The binder covers a surface of DprA, a DNA-processing protein from Secundilactobacillus, that consists of an exposed strand edge, a neighbouring helix and several loops bearing charged residues.

The target sequence is MSIVDPEYPEMLKESFQPPIGLFYRGNIALLTATHLLAVIGTRTPTAYAYDCLEALLPEVVADQVVVVSGLARGIDSMSHRLTLNLGGHSIGVIGTGLDVTYPRENARLQDYMATHELVLSEYPRDAYGQKFHFVERNRIIAGLVETLLVIEAKKKKWDLDYCKPSAPK

The starting design, an 82-residue minibinder, is MPNVLIVLGEGASPFFEEALRRIARIVRENRDDPERAEREMRRFYEAILELLEDDDDDDDEFEIILAILRFFRNRFRRRARQ

Here is the predicted structure of the unmutated complex.
């Protein structure tokens, strides 16, 4: 789809440097969901990060919020998998072409989401990932959502009670 | 609804925590001036991006900071147009 198509999200169109075109596979209607939440974080999470996601995501899914992330290792894939296991819906935004799977451990997750959910890419379908692609991909994630959840890369032990849905608020 | 929720791990670097404090300061000091807030977020984004080009280790933190800055830049851009 292109930036002039009616399916192109208005919020993304208003973002800084919006993508002129997006390739997709799956259910494009997920972009019209009332609430989109981005979840990003480290590629090397700890068990504490998983506990935080388990504390937060059930309410997100219960409120029919669509979870947006980047299909990367770690927090991205944990968020996708947990959302889907809870019966929710998820959008993946990748830094590669749609025919490229990266990382390989996410091949089944990416394929499932391309079939039953939604996967977006700014890149031609055979493009391999480069470091700057992932930085640029994150602008699309940030441009799709009004709410951002960040789970930290480096482990810092804190009381799990602060991880309850309102802890840093 | 809060627009950003950040859950810090025990291993968050002092650099990451300082970046979050700087972002929070920009938000507080410019709440009535979204155009200035957007410019300050852009300047910080460019500074972080330059560090990413010079650093081969621990890219998670820089990429995450850049995403947070894009999110706030978009938010202030929208507010400036109102």
């Amino acid at each position: 789809m292109s930036i002039v198509d009616p399916e192109y999200p208005e919020m993304l169109k208003e973002s800084f440097q919006p993508p002129i075109g997006l390739f997709y596979r799956g259910n494009i209607a997920l972009l019209t969901a009332t609430h989109l939440l981005a979840v990003i974080g480290t590629r090397t999470p700890t068990a504490y990060a998983y506990d935080c996601l388990e504390a937060l995501l059930p309410e997100v899914v219960a409120d029919q919020v669509v979870v947006v992330s980047g299909l990367a290792r770690g927090i991205d894939s944990m968020s996708h998998r947990l959302t889907l296991n809870l019966g929710g819906h998820s959008i993946g935004v990748i830094g590669t072409g749609l025919d490229v799977t990266y990382p390989r451990e996410n091949a089944r997750l990416q394929d499932y989401m391309a079939t039953h959910e939604l996967v977006l890419s700014e890149y031609p379908r055979d493009a391999y990932g480069q470091k700057f692609h992932f930085v640029e991909r994150n602008r699309i994630i940030a441009g799709l959502v009004e709410t951002l959840l960040v789970i930290e890369a480096k482990k810092k032990k804190w009381d799990l009670d602060y991880c309850k849905p309102s802890a840093p608020k | 609804m809060p627009n950003v929720l950040i859950v810090l791990g025990e291993g968050a670097s002092p650099f990451f925590e300082e970046a979050l404090r700087r972002i929070a300061r920009i938000v507080r000091e410019n709440r009535d001036d979204p155009e200035r807030a957007e410019r300050e977020m852009r300047r910080f984004y460019e500074a972080i991006l330059e560090l990413l080009e010079d650093d081969d280790d621990d890219d998670d933190e820089f990429e995450i900071i850049l995403a947070i800055l894009r999110f706030f830049r978009n938010r202030f851009r929208r507010r400036a147009r109102q």

The binder's strand pairs with the target backbone from L148 to E152, while its third helix runs from target R43, past R139, to the loop at S15 and F16. All structures and effects on binding described here are inferred by computation, not measured. Each trial mutates the running best, and only improvements are carried forward.

Trial 1 combines N3->W with N74->I and is predicted to be deleterious. Binder position 3 keeps its backbone pairing with target L148. The isoleucine rests against target S15 and A142 but cannot reproduce asparagine's hydrogen bond to the backbone of target F16, which may account for the decline.

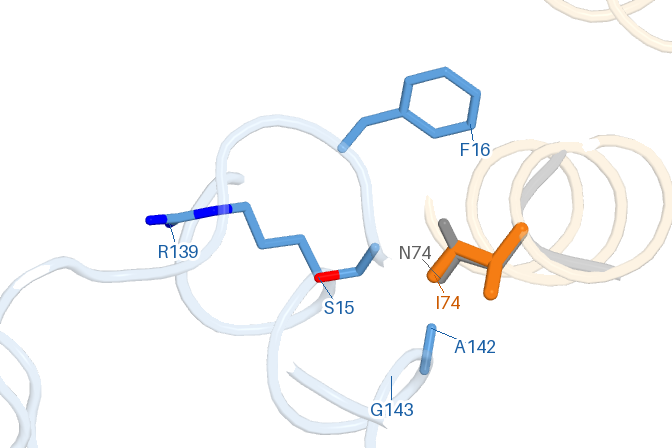
N74->I beside target S15, F16 and A142, with the old side chain gray, the new one orange and target residues blue. These views use one predicted model apiece and draw its polar contacts as dashes; a bond that most other predictions lack is treated as absent in the text.

In trial 2, L5->A with F16->E underperforms in silico. Alanine preserves the strand's hydrogen bonds but no longer reaches target L149, the new glutamate merely grazes target E152, and the binder shifts. Lost packing is a plausible cause, though neither mutation is isolated.

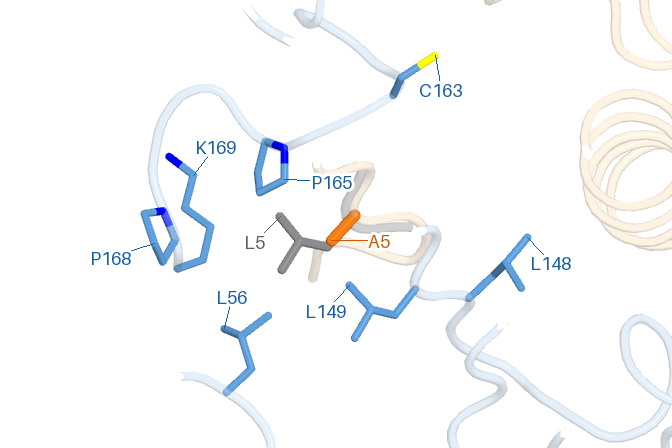
L5->A near target L56, L148 and L149.

Trial 3, L5->M alone, is predicted to be beneficial and becomes the running best. Methionine retains the backbone pairing and the contact with target L149, and also reaches target L56. Its longer, flexible side chain appears to suit this hydrophobic patch. Binder V7 also gains contact with target Y48.

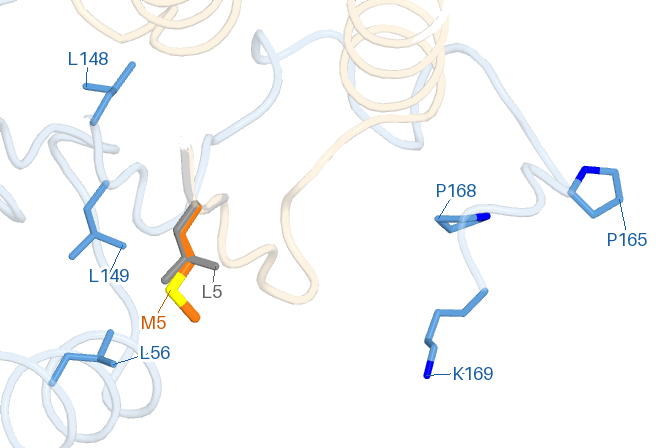
L5->M near target L56, L148 and L149.

Trial 4 pairs Y45->M with D56->W and is inferior by the score. Binder position 45 loses a marginal contact with target V135. Tryptophan lies against that valine, giving up aspartate's polar contacts with target K131 and K156. The binder moves and its L52 and L66 lose their packing, suggesting a disruptive rearrangement.

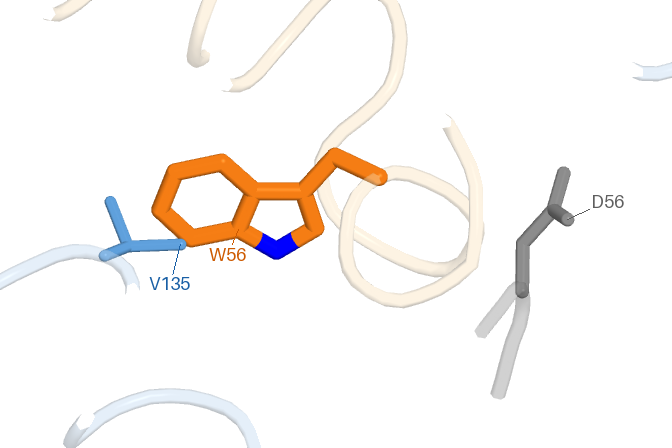
D56->W near target V135, with the old binder superimposed on the new pose.

In trial 5, G9->D with R77->E is predicted to be deleterious. Aspartate gains contacts with target Y48, E152 and A153 as the binder shifts. Glutamate, however, loses arginine's hydrogen bond to the target E14 backbone and most of its contact with target F16. An acidic side chain cannot donate that bond, and this loss may outweigh the gains.

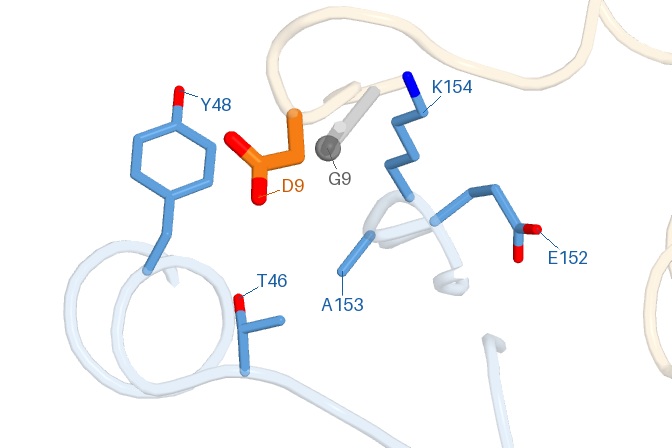
G9->D beside target Y48, E152 and A153.

Trial 6, V4->W with L66->F, underperforms in silico. Tryptophan only brushes target T147 and L148, while phenylalanine engages target V135 less than leucine does. The added aromatic bulk seems to displace the binder without supplying new packing.

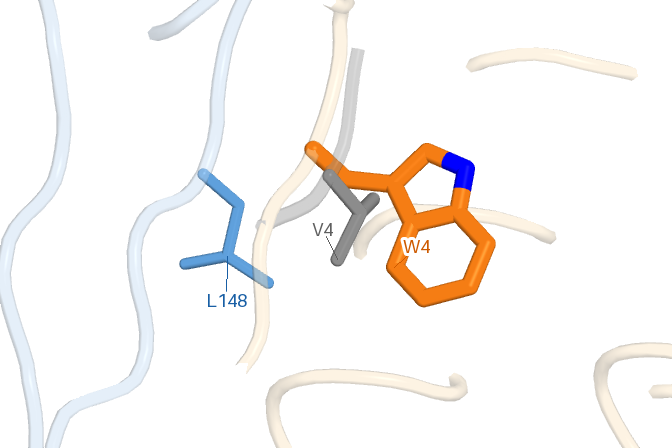
V4->W beside target L148.

Trial 7 introduces I6->L and E61->R, and is far inferior by the score. Binder position 6 still contacts target V150. At position 61, a glutamate lying against target A153, K154 and K155 gives way to a positive charge near K154. Repulsion from this lysine-rich loop is the likelier explanation.

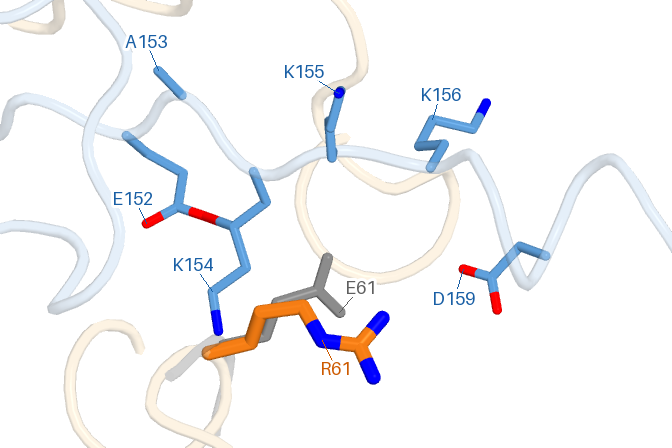
E61->R beside target A153, K154, K155 and K156.

In trial 8, E53->R with R70->K is predicted to be deleterious. The charge reversal removes a salt bridge to target K156. Lysine keeps contact with target Q17 and R139 but lacks arginine's hydrogen bond to the target F16 backbone. Either loss could contribute.

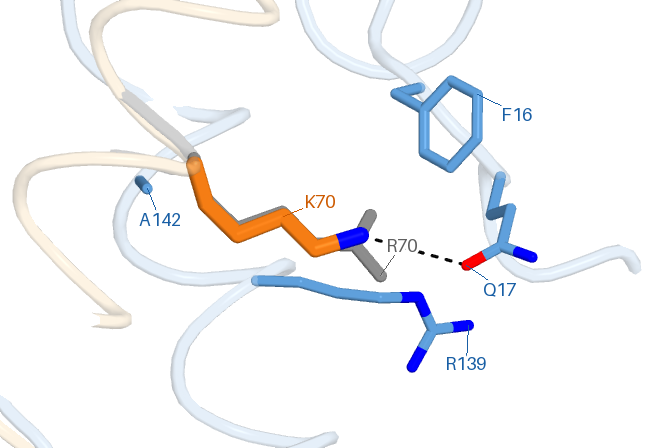
R70->K near target F16, Q17 and R139.

Trial 9, V7->I, is predicted to be neutral, so valine stays. Backbone pairing and contact with target Y48 persist, while the side chain trades target I151 for C52. The extra methyl group apparently redistributes packing without a net gain.

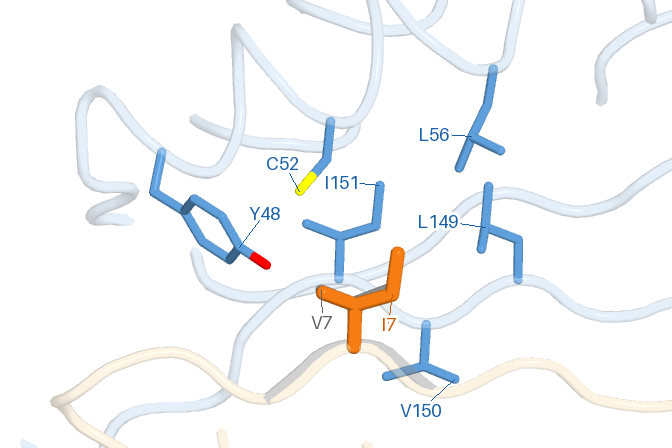
V7->I among target Y48, C52 and I151.

Trial 10 joins D56->E to R77->K and outperforms the running best in silico, so both mutations are kept. Glutamate makes no stable target contact, indicating that aspartate's links to target K131 and K156 are dispensable here. Lysine hydrogen-bonds to the backbones of both target E14 and S15 while still lying against F16. This fuller engagement of the loop may explain the gain, though lysine is not tested alone.

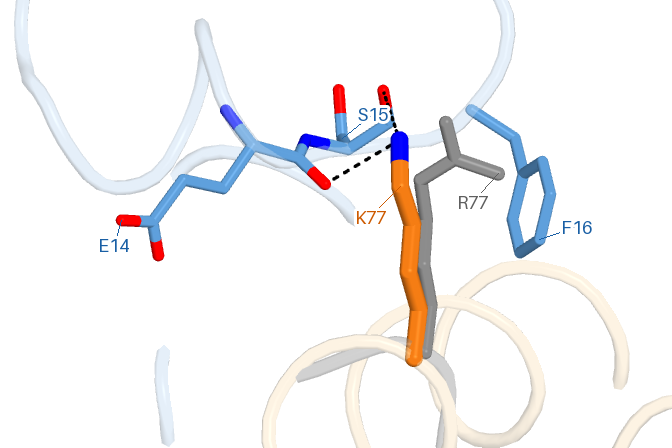
R77->K beside target E14, S15 and F16.

In trial 11, L52->V with I68->V is inferior by the score. Binder position 52 nearly loses touch with target K131, and position 68 exchanges target V150 for L148. Binder D58 also loses its bonds to target R43. The shorter side chains may support this part of the interface less well.

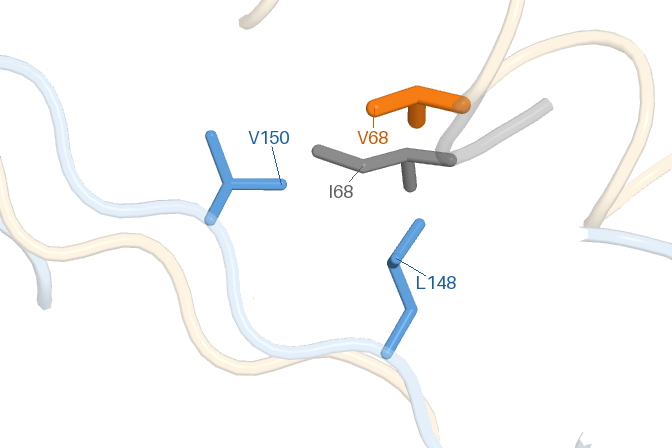
I68->V near target L148 and V150.

Trial 12, N74->H with K77->S, underperforms in silico. Histidine stays against target S15 but forgoes the hydrogen bond to F16, as isoleucine does in trial 1. Serine appears too short to reach the loop. Neither position now bonds to the target backbone, a probable reason for the result.

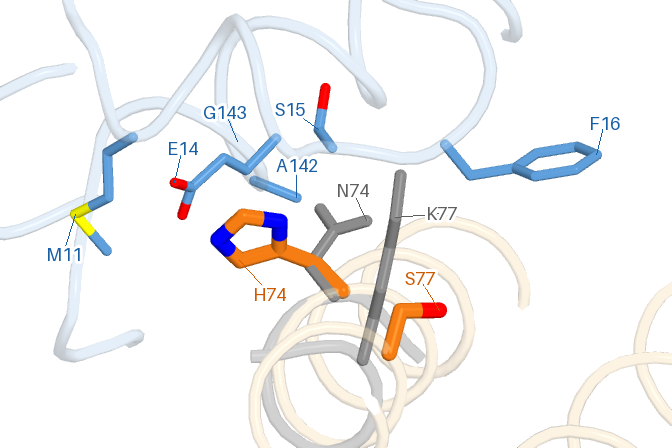
N74->H and K77->S beside target E14, S15 and F16.

Trial 13 combines M5->Y with D57->I and is predicted to be strongly deleterious. Tyrosine keeps the strand pairing but leaves target L56 and L149 for T147, and the binder shifts. Since binder position 57 gives up only a faint contact with target K131, a poor fit of the rigid ring is the more likely cause.

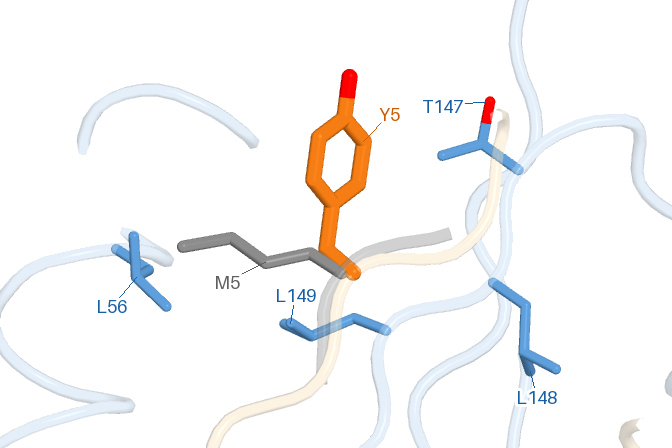
M5->Y near target L56, T147 and L149.

In trial 14, Y45->N with R81->A is inferior by the score. The replaced residues only graze target V135 and E14, respectively, so their direct contacts do not explain the outcome. Hydrogen bonds lost elsewhere suggest an indirect effect.

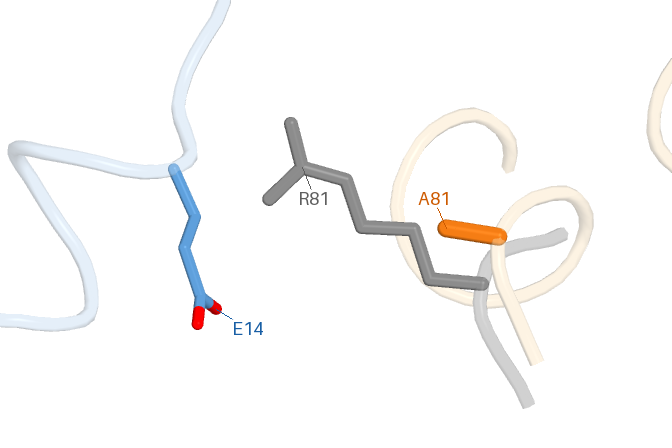
R81->A near target E14.

Trial 15, R70->M with F71->V, is predicted to be beneficial, and both mutations are retained. Methionine surrenders hydrogen bonds to target F16 and Q17, but lies against R139 and A142 without placing a like charge beside R139. Valine keeps contact with target L148 and exchanges V145, E146 and T147 for A142. Nonpolar packing around A142, which lysine does not provide in trial 8, may underlie their joint benefit.

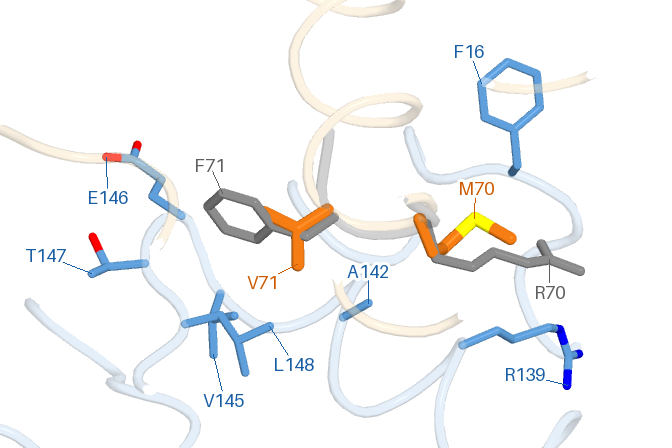
R70->M and F71->V near target R139, A142 and L148.

The overall best design carries L5->M, D56->E, R70->M, F71->V and R77->K. It is far superior to the start by the score, and its interface is predicted with confidence.

Its sequence is MPNVMIVLGEGASPFFEEALRRIARIVRENRDDPERAEREMRRFYEAILELLEDDEDDDDEFEIILAILMVFRNRFKRRARQ

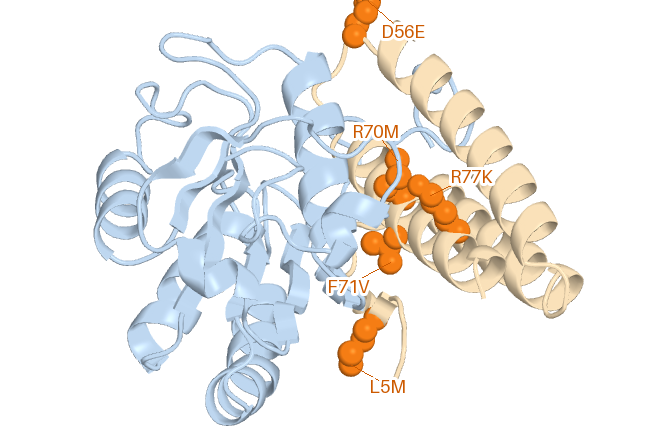
The final complex, with the target pale blue, the binder pale orange and side chains that differ from the start as orange spheres.

The predictions favor a binder that pairs a strand with target L148 to E152 and supports it with aliphatic side chains. Methionine is preferred at binder position 5, although its contact with target L56 is absent from the final model, and valine or isoleucine serves at position 7. Along the third helix, they favor acidic binder residues at 60, 61 and 63, facing target R43 and the lysine-rich loop, then nonpolar binder I64, L66, I68, M70 and V71. Beyond these, binder N74 and K77 donate hydrogen bonds to the target backbone from E14 to F16.

The features to avoid are inferred from paired mutations and are therefore tentative: a very small or aromatic residue at binder position 5, positive charge facing target K154 or K156, added aromatic bulk near target V135, shorter side chains at binder positions 52 and 68, and replacements at 74 or 77 that give up their hydrogen bonds to the target loop.